# Reshaping a minibinder against Imm1

A tryptophan sat on a strand of our target, with its broad ring available to a binding partner. Around it lay a histidine-bearing loop, a stretch of aliphatic side chains and several acidic patches. The target was the immunity protein Imm1 from a Clostridiaceae bacterium, and the binder was a 66-residue miniprotein.

Target sequence: MKKMIFDHFGGTDTCSTPEEAEKVFSCTVNGVNSFWISDGQHPVLSILVKDELAYAILFPDEGSAGIQAYADEPPEGDSTVFYINTPAEEIAICNEYVIPKPVAKQIMLEFMETQSLPDFLEWEEL

Starting binder: MIRKREEGEEETEEEKEELIGIIIFALFKHLRFLLRRNGGKINEEVIKQLIRIIQRFIDKIIEILQ

Folding the sequences together gives this model.
């Protein structure tokens, strides 16, 4: 398996196995994190985590605004606040794109294997 | 399946703000990623690439505001 770099609030980790990636993905700062996952170049998978909720967006290249995952069953309400650059910097994400954290974990694992969009859910290009 | 955002659909002011927030997030992450990939060194080619990236994201923001 190719080495993948996880840049997140806790620092920078390199993961070579699904087990290592799952351990890093479980890391949070007060329930939140922001993962930037790549092999050192694009494509890059970004996942924002807040408790049991997540947001996933893939960047095929450095000029891409991103391709974000659709929620199959969105949470109630209009939007959910996540944290992006620091644990204090807020971003509001429309609940249509807010997915369960276990779904985001599955996206991460398939991305590590294929470096492409998983087919099990729908995506929207911005 | 990958869908593009539909053209001609009216967006609320709040939806525009959320979209712009995501685009700004993407911009800064891409700039940081480029700098890390070059060992933090800035040369003429890195500067040209940074400018190109910034221009693409500005164009996208203008498109949203229209």

Every structure and outcome here was predicted by computation, and none was measured.

At the start, the binder's first strand paired with the target's last, its first helix lay across the tryptophan, W36, and its second helix met the target's D61–A65 loop. Each variant was made from the best design so far, which we'll call the parent.

## 1. H30N

H30N gave what was probably a better binder. On the binder's first helix, histidine had rested against the target's F59 and E62 and hydrogen-bonded to the D61 backbone. Asparagine kept the packing and bonded to the target's H42 instead, perhaps because its small amide suited this polar spot. This variant became the parent.

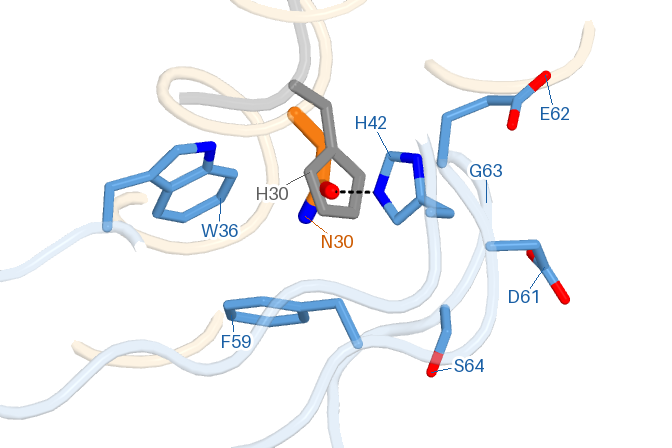
H30N near the target's H42, F59, D61 and E62, with the old side chain gray, the new one orange and target residues blue. Throughout, dashed lines are the polar contacts of just the one model drawn; the text counts only contacts that most of the models share.

## 2. R56L

The sequence containing R56L was predicted to bind about as tightly as the parent, which stayed. On the second helix, arginine had lain against the target's G63 and bonded to its backbone. Leucine only grazed G63, so that bond apparently mattered little.

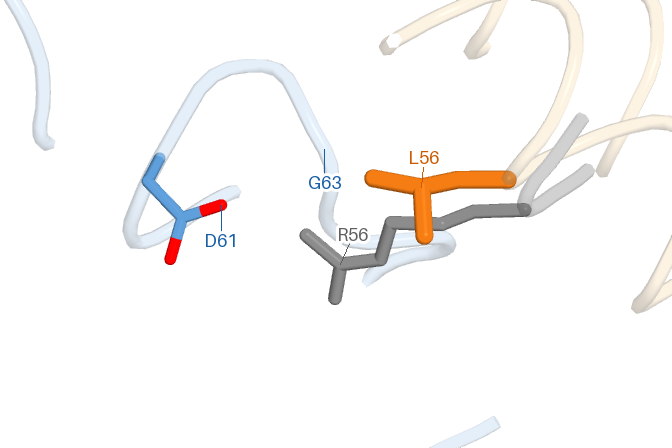
R56L beside the target's D61 and G63.

## 3. R5F, E14K and E15K

With R5F, E14K and E15K together, predicted binding improved. In the loop after the binder's strand, phenylalanine gave up arginine's bonds to the target's Y97 and E124, but lay against E124 and L126 and kept the backbone pairing with E125.

On the first helix, K14 replaced a like-charge encounter with the target's D78 by a salt bridge. K15, where glutamate had found no steady partner, reached C94 and paired with E96. Lysines made sense on this acidic surface, though we couldn't apportion the credit. All three changes were carried forward.

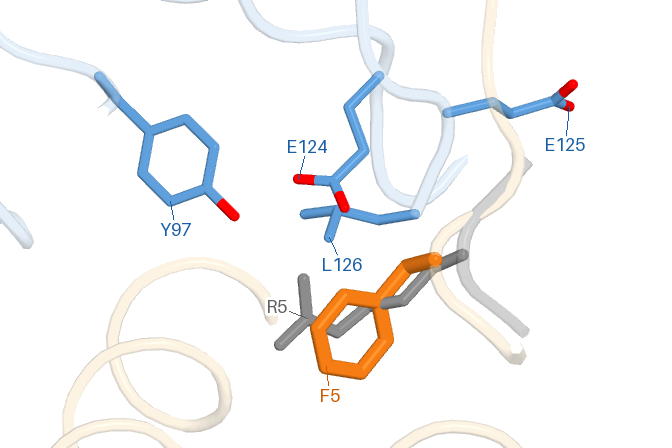
R5F among the target's Y97, E124, E125 and L126.

## 4. M1H

M1H had no appreciable effect on modelled binding and was dropped. The binder's first residue bonded to the target's W123 backbone to backbone, which histidine did just as methionine had.

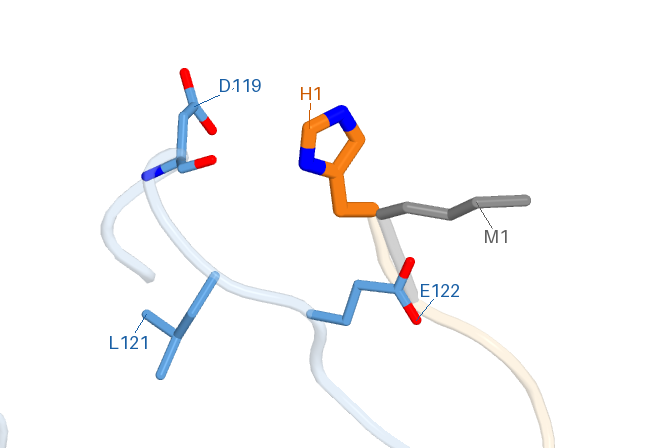
M1H near the target's D119, L121 and E122.

## 5. I22A

With I22A, the hold on the target was expected to persist much as before, and the parent stayed. This first-helix isoleucine had leaned on the target's I93, whereas alanine merely brushed Y55 and I91. The binder's F25 picked up the target's L48, possibly offsetting the loss.

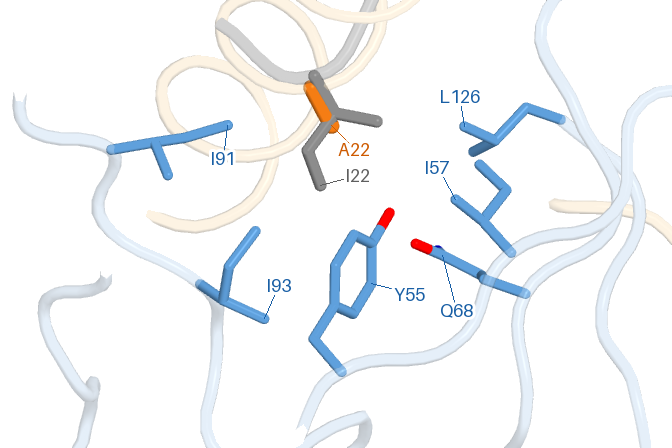
I22A facing the target's Y55, I91 and I93.

## 6. R56Y

Swapping in R56Y left a weaker predicted binder, which was set aside. Tyrosine pressed on the target's G63, which arginine only skimmed in this parent, while the binder's K60 lost its packing against the target's L126. Since leucine had been tolerated, the bulky ring may have been the trouble.

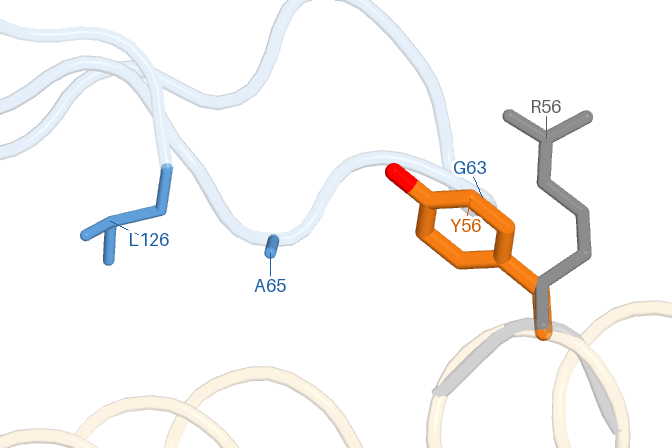
R56Y with the target's G63, A65 and L126.

## 7. F5W, I22V, F25P and R36K

F5W, I22V, F25P and R36K made what was probably a worse binder, and none was kept. Tryptophan reproduced phenylalanine's contacts, and the binder's residue 36 stayed on the fringe of the target's D7. But V22 loosened the contact with the target's I93, and P25 largely abandoned I84 and I91. Proline was the natural suspect, since it removed a hydrophobic ring and tends to disrupt helices, but it wasn't tested alone.

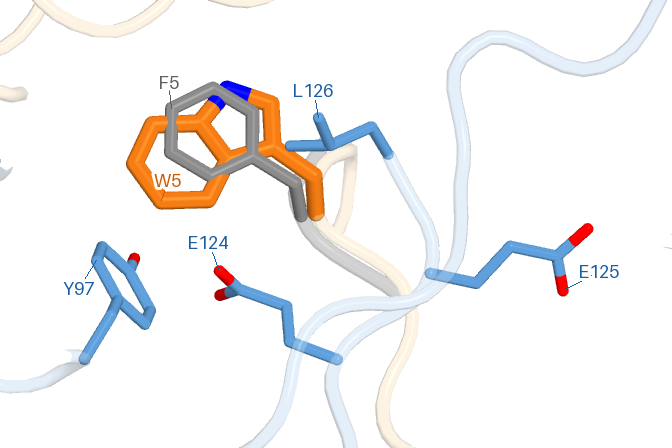
F5W beside the target's Y97, E124, E125 and L126.

## 8. K14Q

The K14Q sequence bound with much the same tightness in the model and wasn't adopted. Glutamine exchanged the salt bridge to the target's D78 for a hydrogen bond to S79, suggesting that a positive charge was optional here.

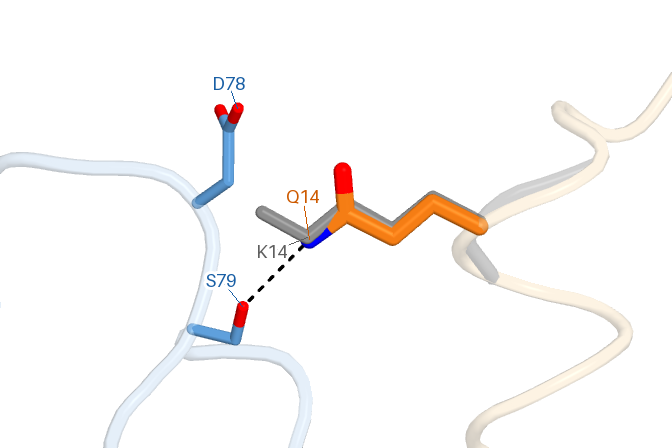
K14Q next to the target's D78 and S79.

## 9. F5V

For F5V, predicted binding was essentially unchanged, so the parent stood. Phenylalanine had packed against the target's E124 and L126 and paired with the E125 backbone, while valine made only glancing contact with them. The ring seemed dispensable, hinting that the lysines had mattered more in variant 3.

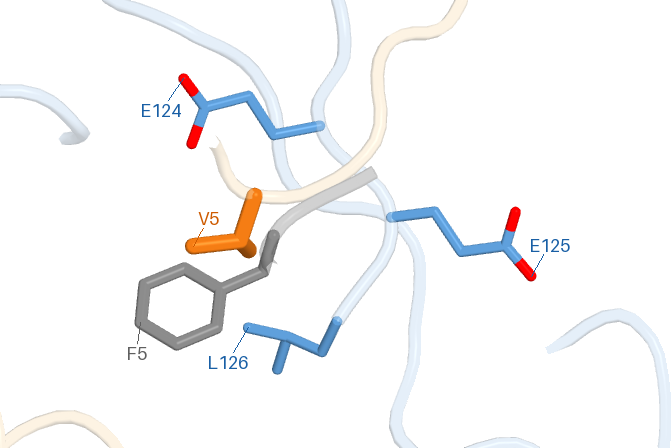
F5V alongside the target's E124, E125 and L126.

## 10. K14Y

K14Y was computed to be unfavorable and was discarded. Tyrosine lost the salt bridge, lay against the target's D78 and S79, and hydrogen-bonded to S79. Glutamine had made a similar trade harmlessly, so the contacts didn't explain this, though a large ring may have suited the polar edge poorly.

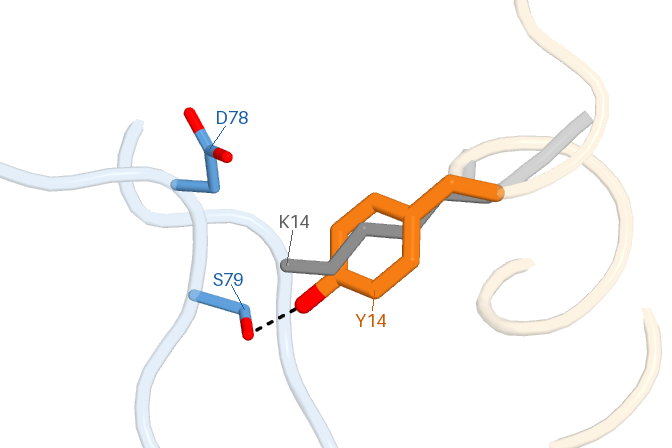
K14Y by the target's D78 and S79.

## 11. F33L

With F33L, binding was expected to weaken sharply, and we kept the parent. On the first helix, phenylalanine had nestled among the target's W36, G40, Q41, H42 and V44. With leucine, the binder could no longer be placed reliably, so there were no new contacts to read. Being hydrophobic was apparently not enough.

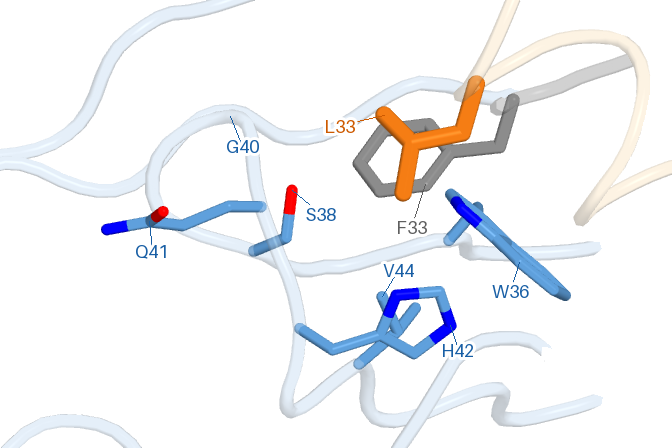
F33L at the site formed by the target's W36, G40, Q41, H42 and V44.

## 12. F25T, F33L and F57Y

Swapping in F25T, F33L and F57Y left a far weaker predicted binder, also rejected. The original rings had met the target at I84 and I91, the W36 pocket and G63–A65, respectively. Again no trustworthy arrangement emerged. F33L had done that by itself, so we learned little about its companions.

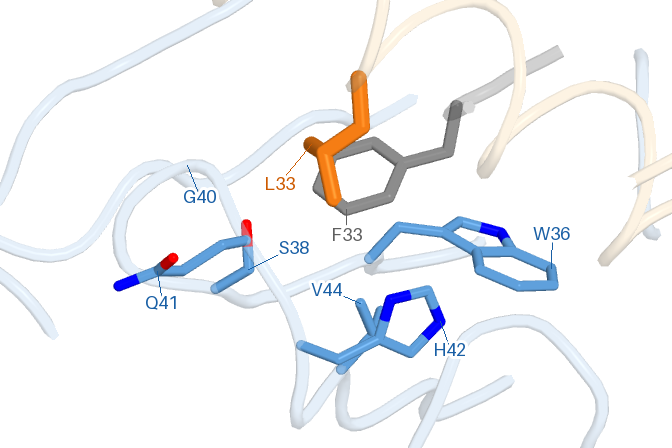
F33L, one of this variant's changes, near the target's W36, H42 and V44.

## 13. F33N

F33N gave what was probably a much worse binder and was dropped. Where phenylalanine had filled the pocket, asparagine scarcely reached the target's W36. The binder's K14, F25 and N30 lost contacts too, as though the ring had helped seat the whole helix.

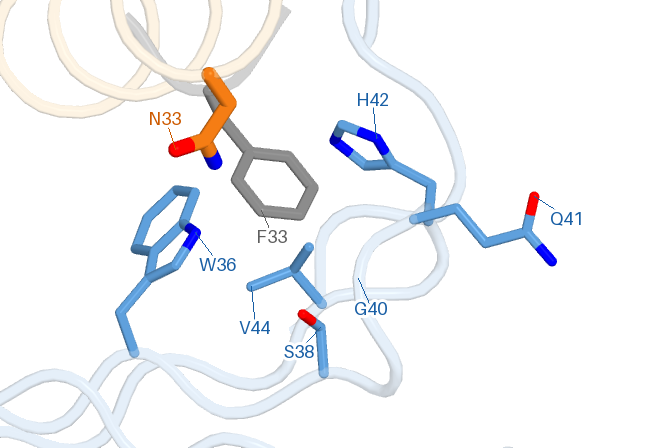
F33N with the target's W36, Q41, H42 and V44.

## 14. F57H

The sequence containing F57H was predicted to bind more tightly. On the second helix, phenylalanine had covered the target's G63, S64 and A65. Histidine stayed against G63 and added a hydrogen bond to the S64 backbone, while the binder's N30 gained one to the E62 backbone. A polar ring plausibly suited this loop's exposed peptide groups, and the variant became the parent.

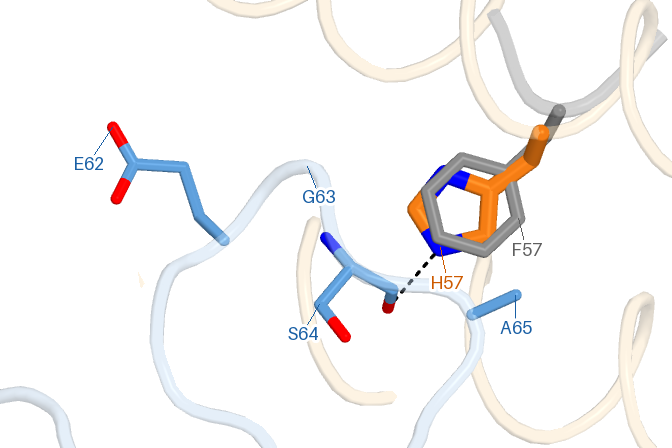
F57H against the target's E62, G63, S64 and A65.

## 15. F33M

With F33M, predicted binding fell far below that of the parent, which remained. Methionine still met the target's W36, Q41 and V44 but lost G40 and H42. Together with leucine and asparagine, it suggested that this pocket needed a flat aromatic ring.

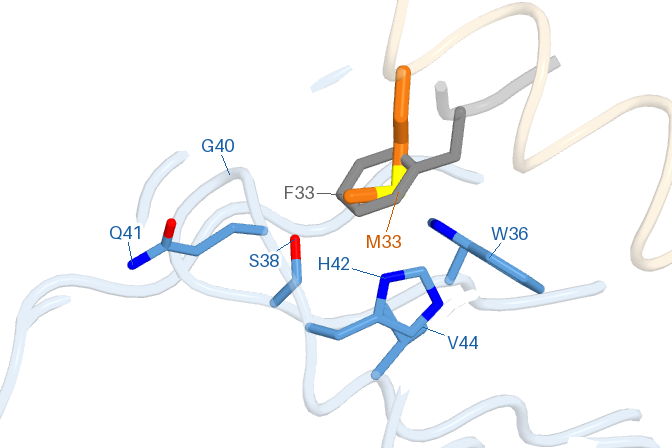
F33M among the target's W36, G40, Q41, H42 and V44.

## 16. K4L, K14E and R36K

K4L, K14E and R36K had little net effect on computed binding and weren't retained. On the binder's strand, L4 packed more closely against the target's E125, and K36 preserved arginine's salt bridge to D7. E14 put a like charge back beside D78, a cost that was either small or offset.

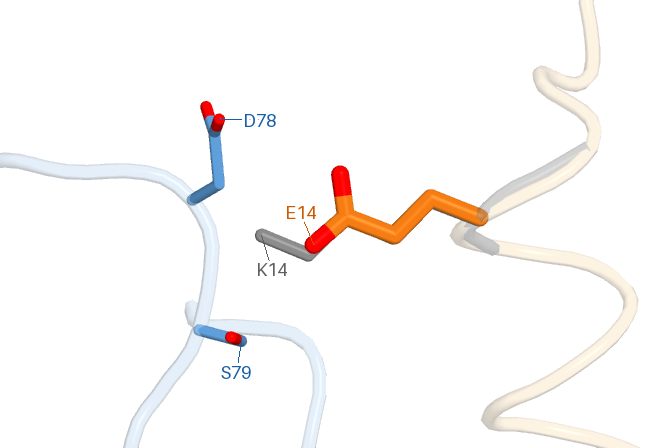
K14E near the target's D78 and S79.

## 17. I2V, I22T, N30Q and R52E

With I2V, I22T, N30Q and R52E, binding was expected to hold about level, and the parent stayed. V2 and T22 loosened their packing on the target's L117 and I93, respectively, and E52, on the second helix, lost a faint contact with E62. Q30 kept the bond to the target's H42 and added contacts with F59 and the D61 backbone. Gains may have cancelled losses.

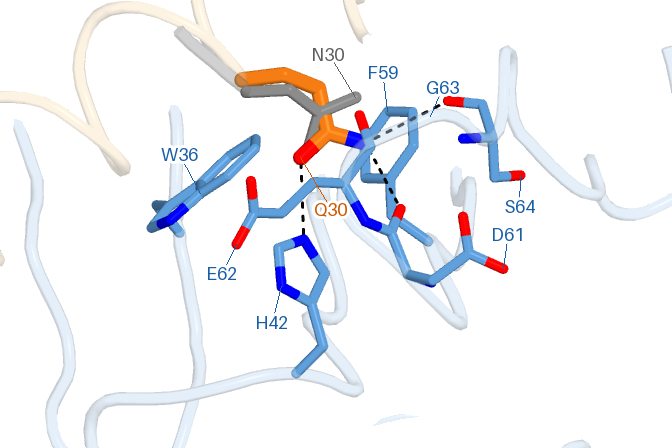
N30Q amid the target's H42, F59, D61, E62 and S64.

## 18. E18I, I22V, F25W and Q49R

Swapping in E18I, I22V, F25W and Q49R produced a stronger predicted binder. On the first helix, I18 gave up glutamate's hydrogen bonds to the target's S79 and C94 and lay along A92, I93 and C94. W25 kept the target's I84 and I91 and extended to L48 and I57, while the smaller V22 eased off I93, perhaps making room.

On the second helix, R49 turned a slight contact with the target's E62 into a salt bridge. The binder's K14 lost its bridge to D78. Fuller hydrophobic coverage and the new charge pair were both plausible causes, and all four changes went forward.

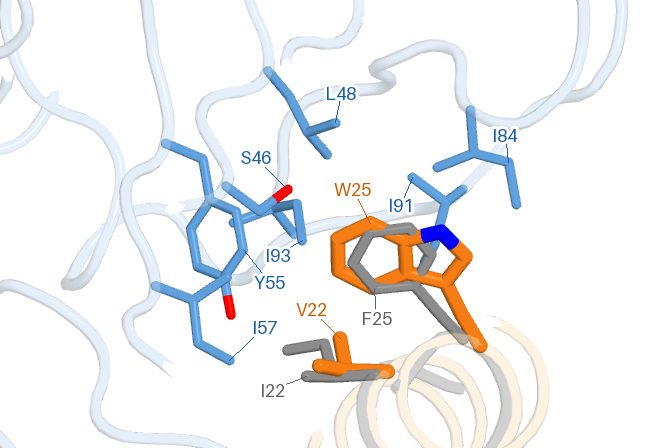
F25W and I22V facing the target's L48, Y55, I57, I84, I91 and I93.

## 19. I53R

I53R gave what was probably a far worse binder and was rejected. Like the isoleucine on this second helix, arginine lay against the target's E62, and it even added a salt bridge. The contacts didn't explain the drop, though isoleucine may have supported the binder's own core.

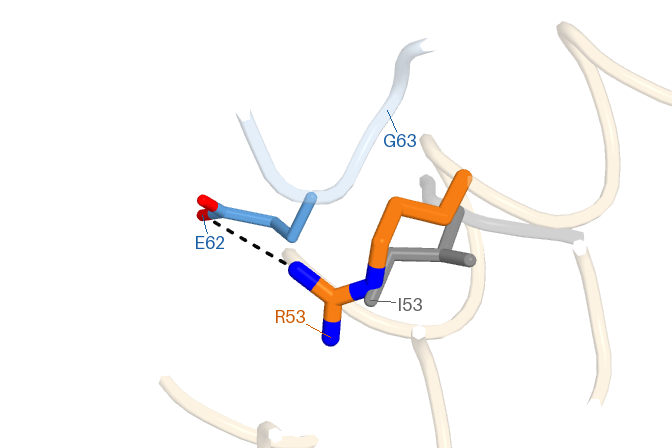
I53R beside the target's E62 and G63.

## What Imm1 wanted from a binder

The best design was variant 18, with far better predicted binding than the start and a confidently modelled interface. It carried R5F, E14K, E15K, E18I, I22V, F25W, H30N, Q49R and F57H.

Final binder: MIRKFEEGEEETEKKKEILIGVIIWALFKNLRFLLRRNGGKINEEVIKRLIRIIQRHIDKIIEILQ

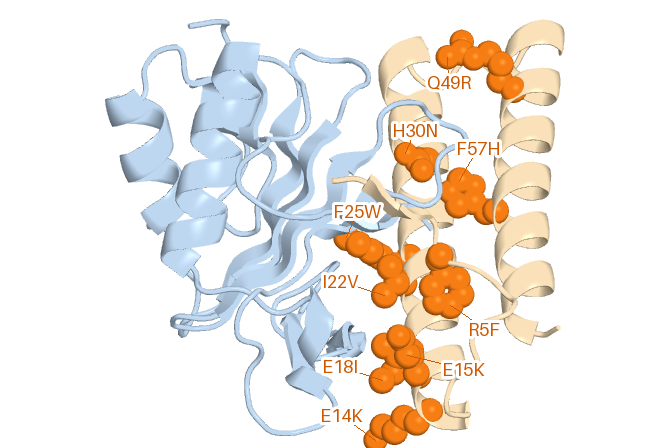
The final complex, with the target pale blue, the binder pale orange and side chains that differ from the start as orange spheres.

Above all, the predictions favored phenylalanine at binder position 33, against the target's W36, and isoleucine at 53. Along the target's D61–A65 loop, they favored hydrogen-bonding side chains: asparagine at binder position 30, which also reached the target's H42, and histidine at 57.

With support only from combined changes, they favored hydrophobic side chains at binder positions 18 and 25 over the target's aliphatic stretch, and positive charges at 15 and 49 opposite its E96 and E62. The binder's first strand remained paired with the target's W123–E125 backbone, while binder positions 1, 5 and 22 tolerated some variation.

They disfavored tyrosine at binder positions 14 and 56, possibly proline at 25, and most strongly arginine at 53 or any of the non-aromatic replacements tried at 33.